# Editing a minibinder against tail completion protein gp17

Our target is tail completion protein gp17 from Sphingomonadaceae.

Target sequence: MAISAVLRDVLRDADAVQSFVAERVYRDERPQADPLPAIVIQLISDPRPLTFSGPQSLRRAWLTVECLSTSRGEADAIAETVVVEIDGRAVVERPEVESTRIIDVRNDSSRTNGALATTFRTAIDVMVWHYPSN

Starting minibinder: MLTEEERERDLILLEKALEIHEKIADYLEEKIFKTKGPEGRAYAKALFTIDEKMEEIVDEYERRHQ

Computed backbone of the complex, before any changes:
Amino acid sequence: MAISAVLRDVLRDADAVQSFVAERVYRDERPQADPLPAIVIQLISDPRPLTFSGPQSLRRAWLTVECLSTSRGEADAIAETVVVEIDGRAVVERPEVESTRIIDVRNDSSRTNGALATTFRTAIDVMVWHYPSN
Amino acid sequence: MLTEEERERDLILLEKALEIHEKIADYLEEKIFKTKGPEGRAYAKALFTIDEKMEEIVDEYERRHQ
């Protein structure tokens, strides 16, 4: 299972996250017409391990968790909740994940052509040390 | 077909490249988490750039030594 899919499932299974976005945690992009608030997970980079090691080599990946809402405050609240769920290895309960650490939290906003409301984004950059399946 | 001498040389060079990469990566990783924010993100971009380049170097080595 790809590391971004693992993280999606972690966030989908978290009650505190569900209270904001229900099941709306996506990989790569939010489906057109799906409602806000939502979370989108981007895999930025996941290079192959740099050793001659066997089938279980630790990888270092960079992911971005985008917390999206029509409310600036709600996007920030979702992001705070996500940070609690994923920051530090003690809070991530998946055997594929060795540890996680937050790099940066960034805010921006956008308005697509034809959209009536601004989409507010709080983006969390996270480094994930993980073992690939198989 | 590679000679024994060529195989030994290539392995020594790869091992040295991996050692150097590890030291630079460790430095950048430390800087990421000591600075965090936009500066930390800039260090992360640098780290992942060298990781991806090293991946290319290892892939080339493996291809030549099949």

The structures and binding effects here are computed estimates that only experiments could confirm.

## F33Y+F48Y+D59P

Our first variant is predicted to diminish binding. Binder Tyr48 keeps phenylalanine's packing around target Trp62 and adds hydrogen bonds to Arg60, but Tyr33 loses target Met127 and Trp129. Pro59 gives up a salt bridge to target Arg48, as does binder Glu62, perhaps because proline disturbs the second helix. The starting design remains our parent sequence.

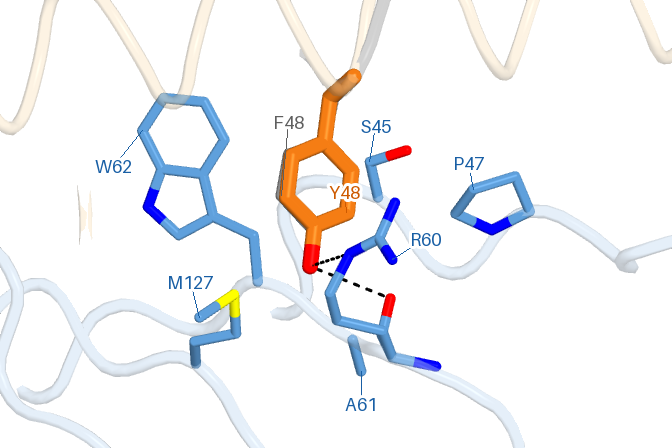
F48Y beside target Pro47, Arg60, Trp62 and Met127, with the old side chain gray, the new one orange and target residues blue. Only one of the repeated predictions is pictured each time, with dashes for its possible hydrogen bonds; the text goes by what most predictions agree on, which may be fewer bonds.

## L14E+G37S+L47K+D51I

This combination is computed to be strongly unfavorable, and no reliable complex emerges. In the parent sequence, Leu14 touches target Phe52, Gly37 hydrogen-bonds to the backbone of Ile103, and Leu47 and Asp51 meet Arg60. Removing aspartate's negative charge while adding lysine probably suits that arginine poorly.

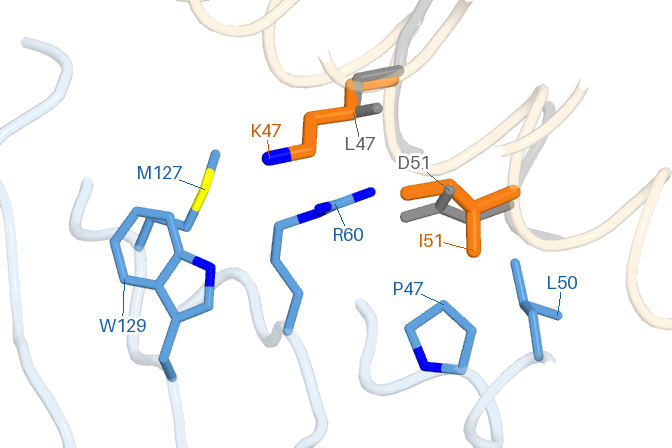
D51I and L47K laid onto the earlier pose, near target Pro47, Arg60 and Trp129.

## A44L+E55I

Here the edits are predicted to boost binding. Binder Leu44 keeps alanine's contacts with target Trp62 and Ile103 and reaches Met127 too. Ile55 trades a hydrogen bond to the backbone of target Arg48 for packing against Leu50. Both edits plausibly cover more nonpolar surface, and we carry them forward.

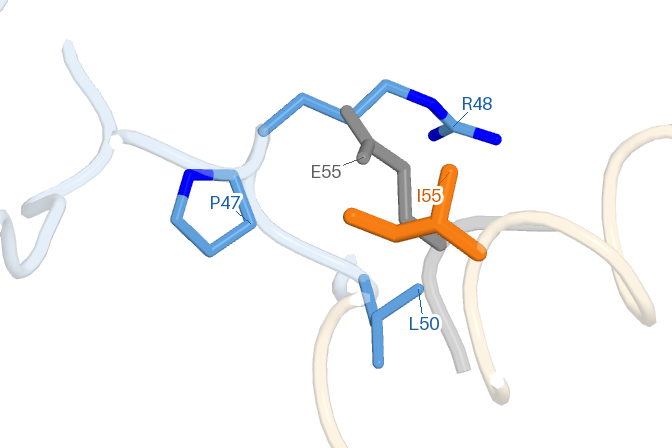
E55I beside target Pro47, Arg48 and Leu50.

## H21Y+K36R+G40A

The computed effect is favorable. Binder Tyr21 rests against target Leu50, which histidine only grazes in the parent sequence. Arg36 loses lysine's packing on target Arg101 and stays near that like charge. Ala40 hardly reaches target Ile103, but may steady the second helix better than glycine. We cannot divide the credit, and all three edits join the parent sequence.

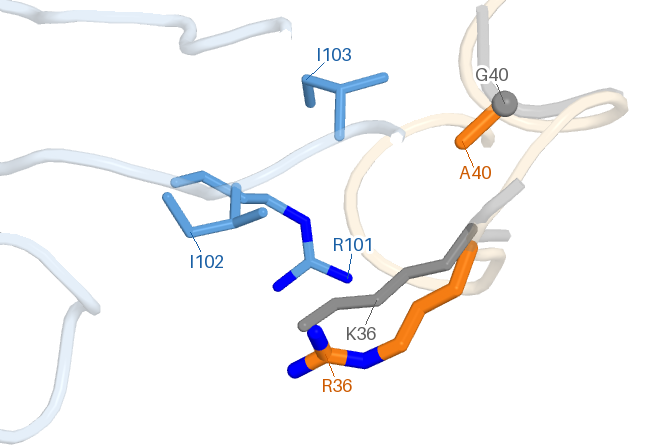
K36R and G40A near target Arg101, Ile102 and Ile103.

## L18P+L44F

Predicted binding falls sharply, leaving no trustworthy pose. Proline replaces a leucine that touches target Phe52 and could kink the binder's first helix. Phenylalanine may also fit poorly where Leu44 nestles among target Trp62, Ile103 and Met127.

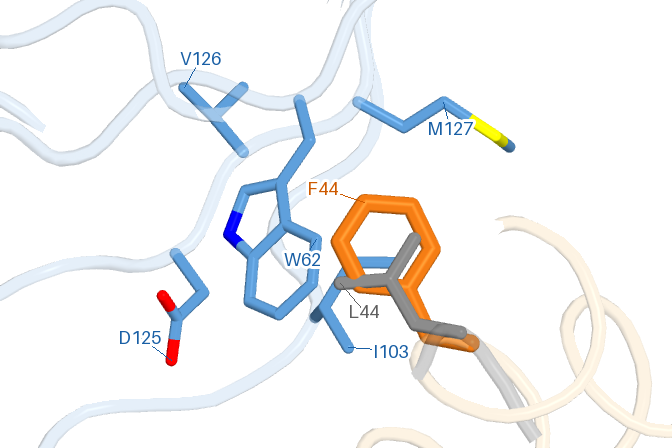
L44F among target Trp62, Ile103 and Met127.

## F33M+G37L+L44M+V58A

These edits are computed to be highly unfavorable, and the binder's placement becomes uncertain. They remove the ring lying against target Arg101 and Trp129, enlarge the loop glycine beside Ile103, swap the leucine at Trp62, and shorten the valine touching Leu50. Any of these could contribute.

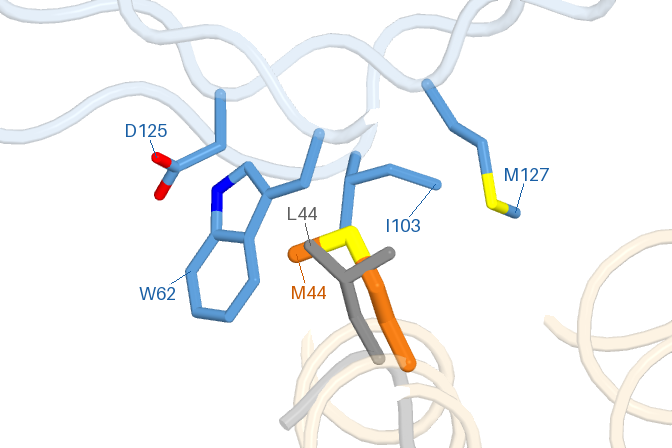
L44M near target Trp62, Ile103 and Met127.

## A25W+P38R+A40L+D51Y

This variant is predicted to diminish binding greatly, with no dependable pose. Binder Ala25, Pro38 and Ala40 only skim target Arg60, Asp104 and Ile103, respectively, but that need not mean there is room for bulk. Tyr51 also removes the charge that pairs with target Arg60.

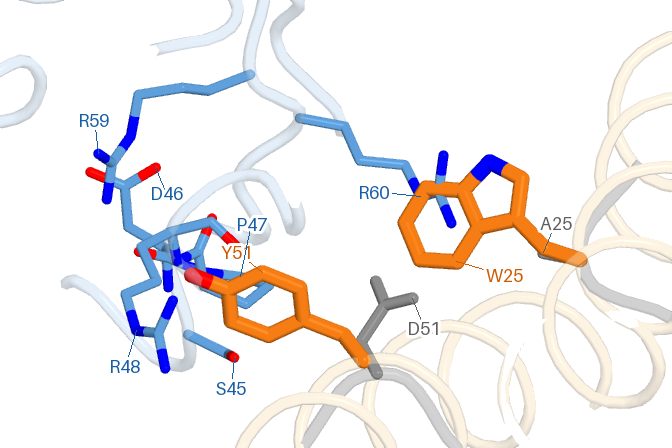
D51Y and A25W laid onto the earlier pose, near target Pro47, Arg48 and Arg60.

## A25Y+E29W+L47W

Adding these aromatic rings is computed to be very unfavorable. Binder Tyr25 hydrogen-bonds to target Arg60, and Trp47 packs against it. Trp29 touches target Met127 and Trp129 but forfeits glutamate's polar bonds. Binder Ile32 and Thr35 lose their backbone hydrogen bonds to target Arg101, suggesting that the added bulk displaces the end of the first helix.

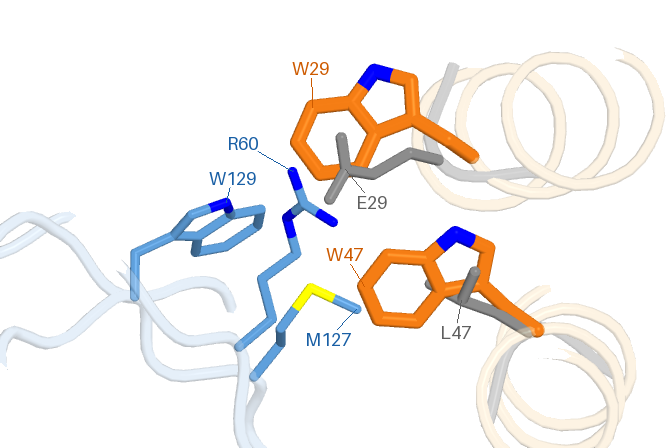
E29W and L47W beside target Arg60, Met127 and Trp129.

## E52N+M54R+E62Q

The prediction here is diminished binding. Binder Asn52 drops glutamate's hydrogen bond to target Ser45, while Gln62 makes no lasting contact. Arg54 leaves target Leu50 for Pro49 and brings positive charge near Arg60, a likely penalty. Binder Tyr21 also loses Leu50, and Asp59 loses its salt bridge to target Arg48.

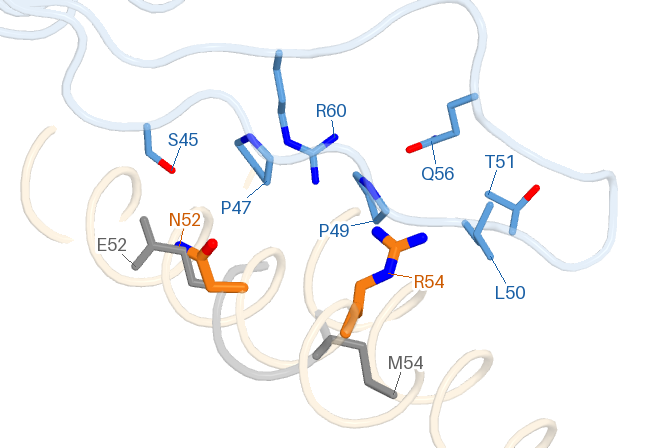
M54R and E52N near target Ser45, Pro49, Leu50 and Arg60.

## A40G+F48D

This pair is computed to be strongly unfavorable. Binder Asp48 hydrogen-bonds to target Ser45 and still touches Trp62, but gives up the ring's wider packing. Placing a charge against this partly nonpolar surface may be costly. Gly40 stays at the fringe of target Ile103 and may loosen its own helix.

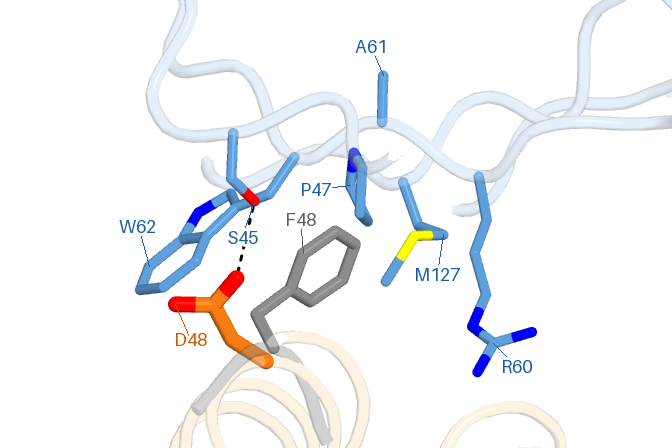
F48D among target Ser45, Pro47, Arg60, Trp62 and Met127.

## L14Y+I32L+T35V

These edits are predicted to diminish binding, although their own contacts hardly explain why. Tyr14 still touches target Phe52, Leu32 and Val35 keep their backbone bonds to Arg101, and Leu32 adds Ile103. The losses lie elsewhere: binder Tyr21 leaves target Leu50, and Glu52 no longer bonds to Ser45.

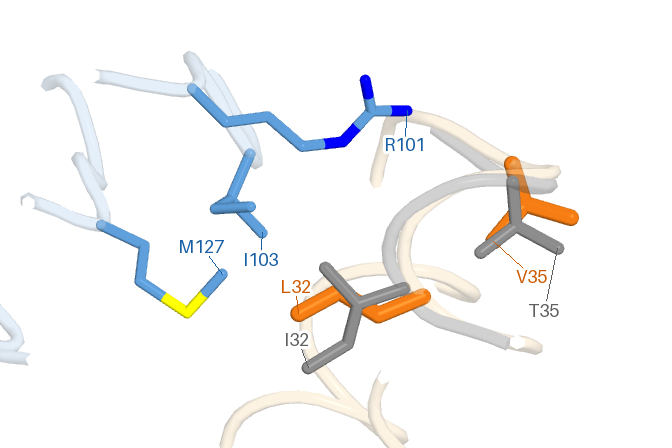
I32L and T35V beside target Arg101, Ile103 and Met127.

## G37K+P38T

Changing these neighbors is predicted to diminish binding severely. Binder Lys37 loses glycine's backbone hydrogen bond to target Ile103, while Thr38, like proline, only brushes Asp104. Binder Ile32 and Thr35 also release their bonds to target Arg101. Glycine may allow a turn that other residues struggle to make.

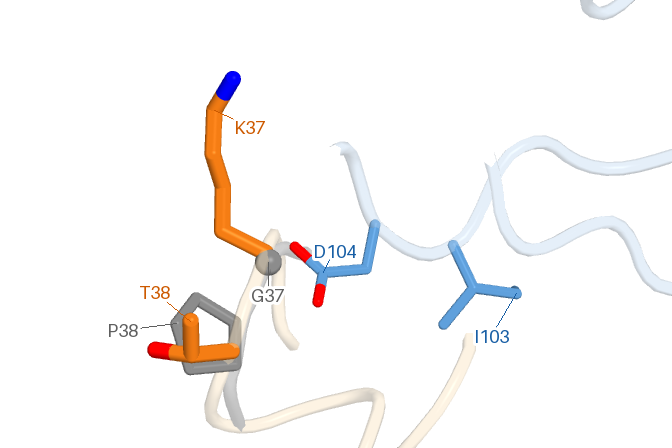
G37K and P38T near target Ile103 and Asp104.

## E29L+K31Q+F48A+K53A

This set is computed to be favorable. Binder Leu29 packs on target Arg60, giving up glutamate's salt bridge there and its hydrogen bond to Trp129. Ala48 retains only Trp62 from phenylalanine's broad footprint. Positions 31 and 53 have no persistent target contact before or after, though replacing their lysines could ease the approach to an arginine-rich surface. The contacts alone do not explain the gain. This variant becomes the parent sequence.

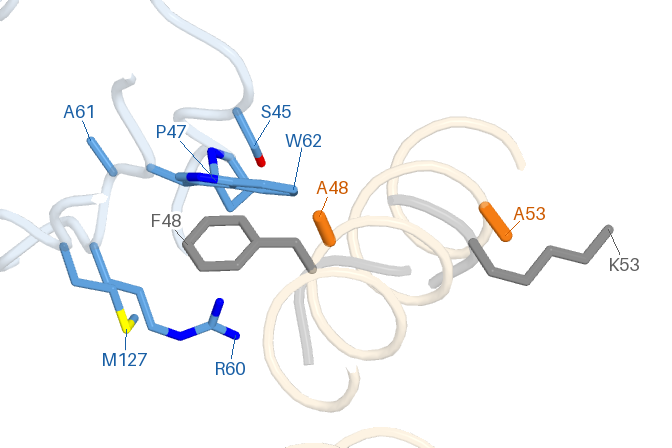
F48A with target Pro47, Arg60, Trp62 and Met127.

## G37K+I55M

Computed binding drops steeply with this pair. Binder Met55 keeps isoleucine's contacts with target Pro47 and Leu50 and adds Arg48. Lys37, however, again lacks the backbone bond to target Ile103, and binder Arg41 loses packing on Asp104 and Asp125. The loop edit is the likelier cause.

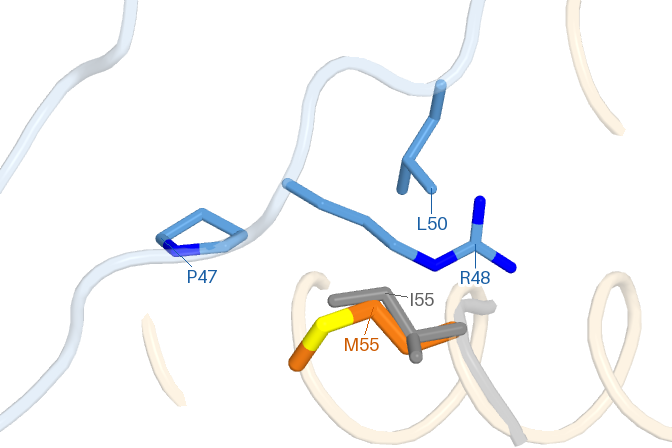
I55M beside target Pro47, Arg48 and Leu50.

## E22S+G37Y

The computed outcome is highly unfavorable. Binder Ser22 gives up glutamate's contact with target Thr51. Tyr37 leans on target Asp104 but loses the backbone bond to Ile103, so a new side-chain contact seems a poor substitute for glycine's close approach.

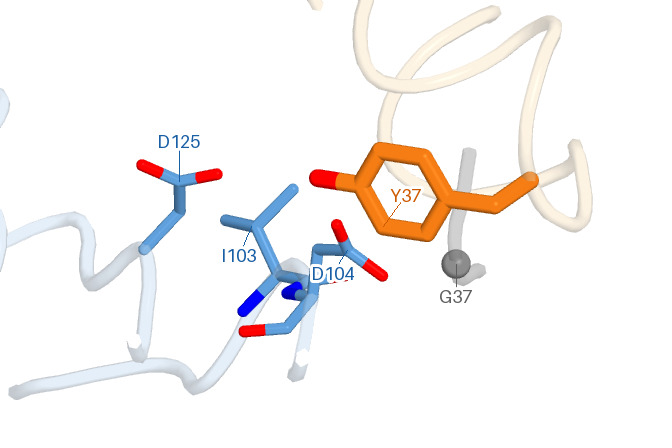
G37Y near target Ile103, Asp104 and Asp125.

## A40I+I55F

These larger side chains are predicted to diminish binding substantially. Binder Phe55 contacts target Arg48 in place of Pro47 and Leu50. Ile40 packs against target Ile103 and Asp104, yet binder Phe33 and Gly37 lose their backbone bonds to Arg101 and Ile103. Isoleucine may be wedging the loop away.

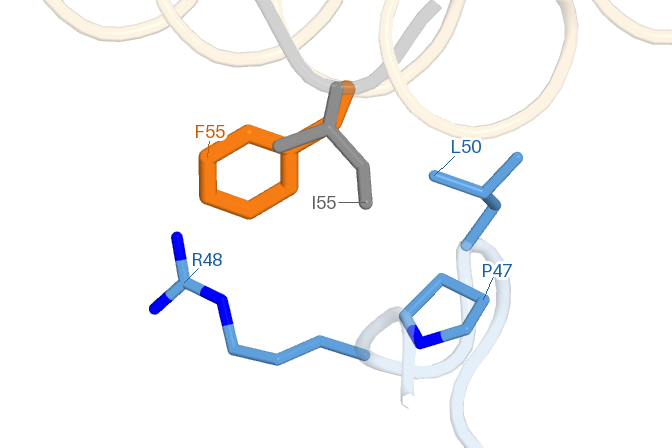
A40I's partner edit, I55F, near target Pro47, Arg48 and Leu50.

## What the predictions favor

The best design carries H21Y+E29L+K31Q+K36R+G40A+A44L+F48A+K53A+E55I. Its modelled interface is confident, and its predicted binding is far better than that of the start.

Final sequence: MLTEEERERDLILLEKALEIYEKIADYLLEQIFKTRGPEARAYLKALATIDEAMIEIVDEYERRHQ

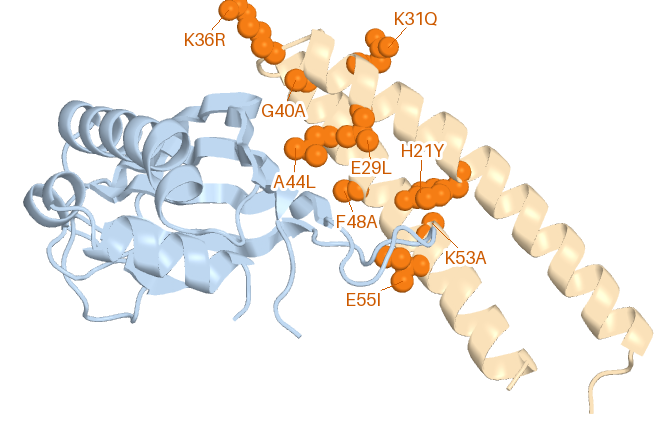
The final complex, with the target pale blue, the binder pale orange and side chains that differ from the start as orange spheres.

Because the edits come in groups, each preference is an inference. Along the target's strands, the predictions favor a binder that holds Arg101 and Ile103 through backbone hydrogen bonds from Phe33 and Gly37. Every variant replacing that glycine fares much worse, and nearby position 40 does best as alanine.

Target Trp62, Ile103 and Met127 suit moderate nonpolar side chains, with binder Leu44 touching all three and Ile32 and Ala48 alongside. Target Leu50 likewise draws hydrophobic cover from binder Tyr21, Met54, Ile55 and Val58.

Around these patches, the models favor complementary charges: binder Asp51 with target Arg60, Asp59 and Glu62 with Arg48, and Arg41 with Asp125. Binder Leu29 and Leu47 also pack against Arg60.

The predictions argue against prolines in mid-helix, positive charge near target Arg60, aspartate at binder position 48, and extra bulk at binder positions 25, 37, 40 and 55, even where it adds a contact.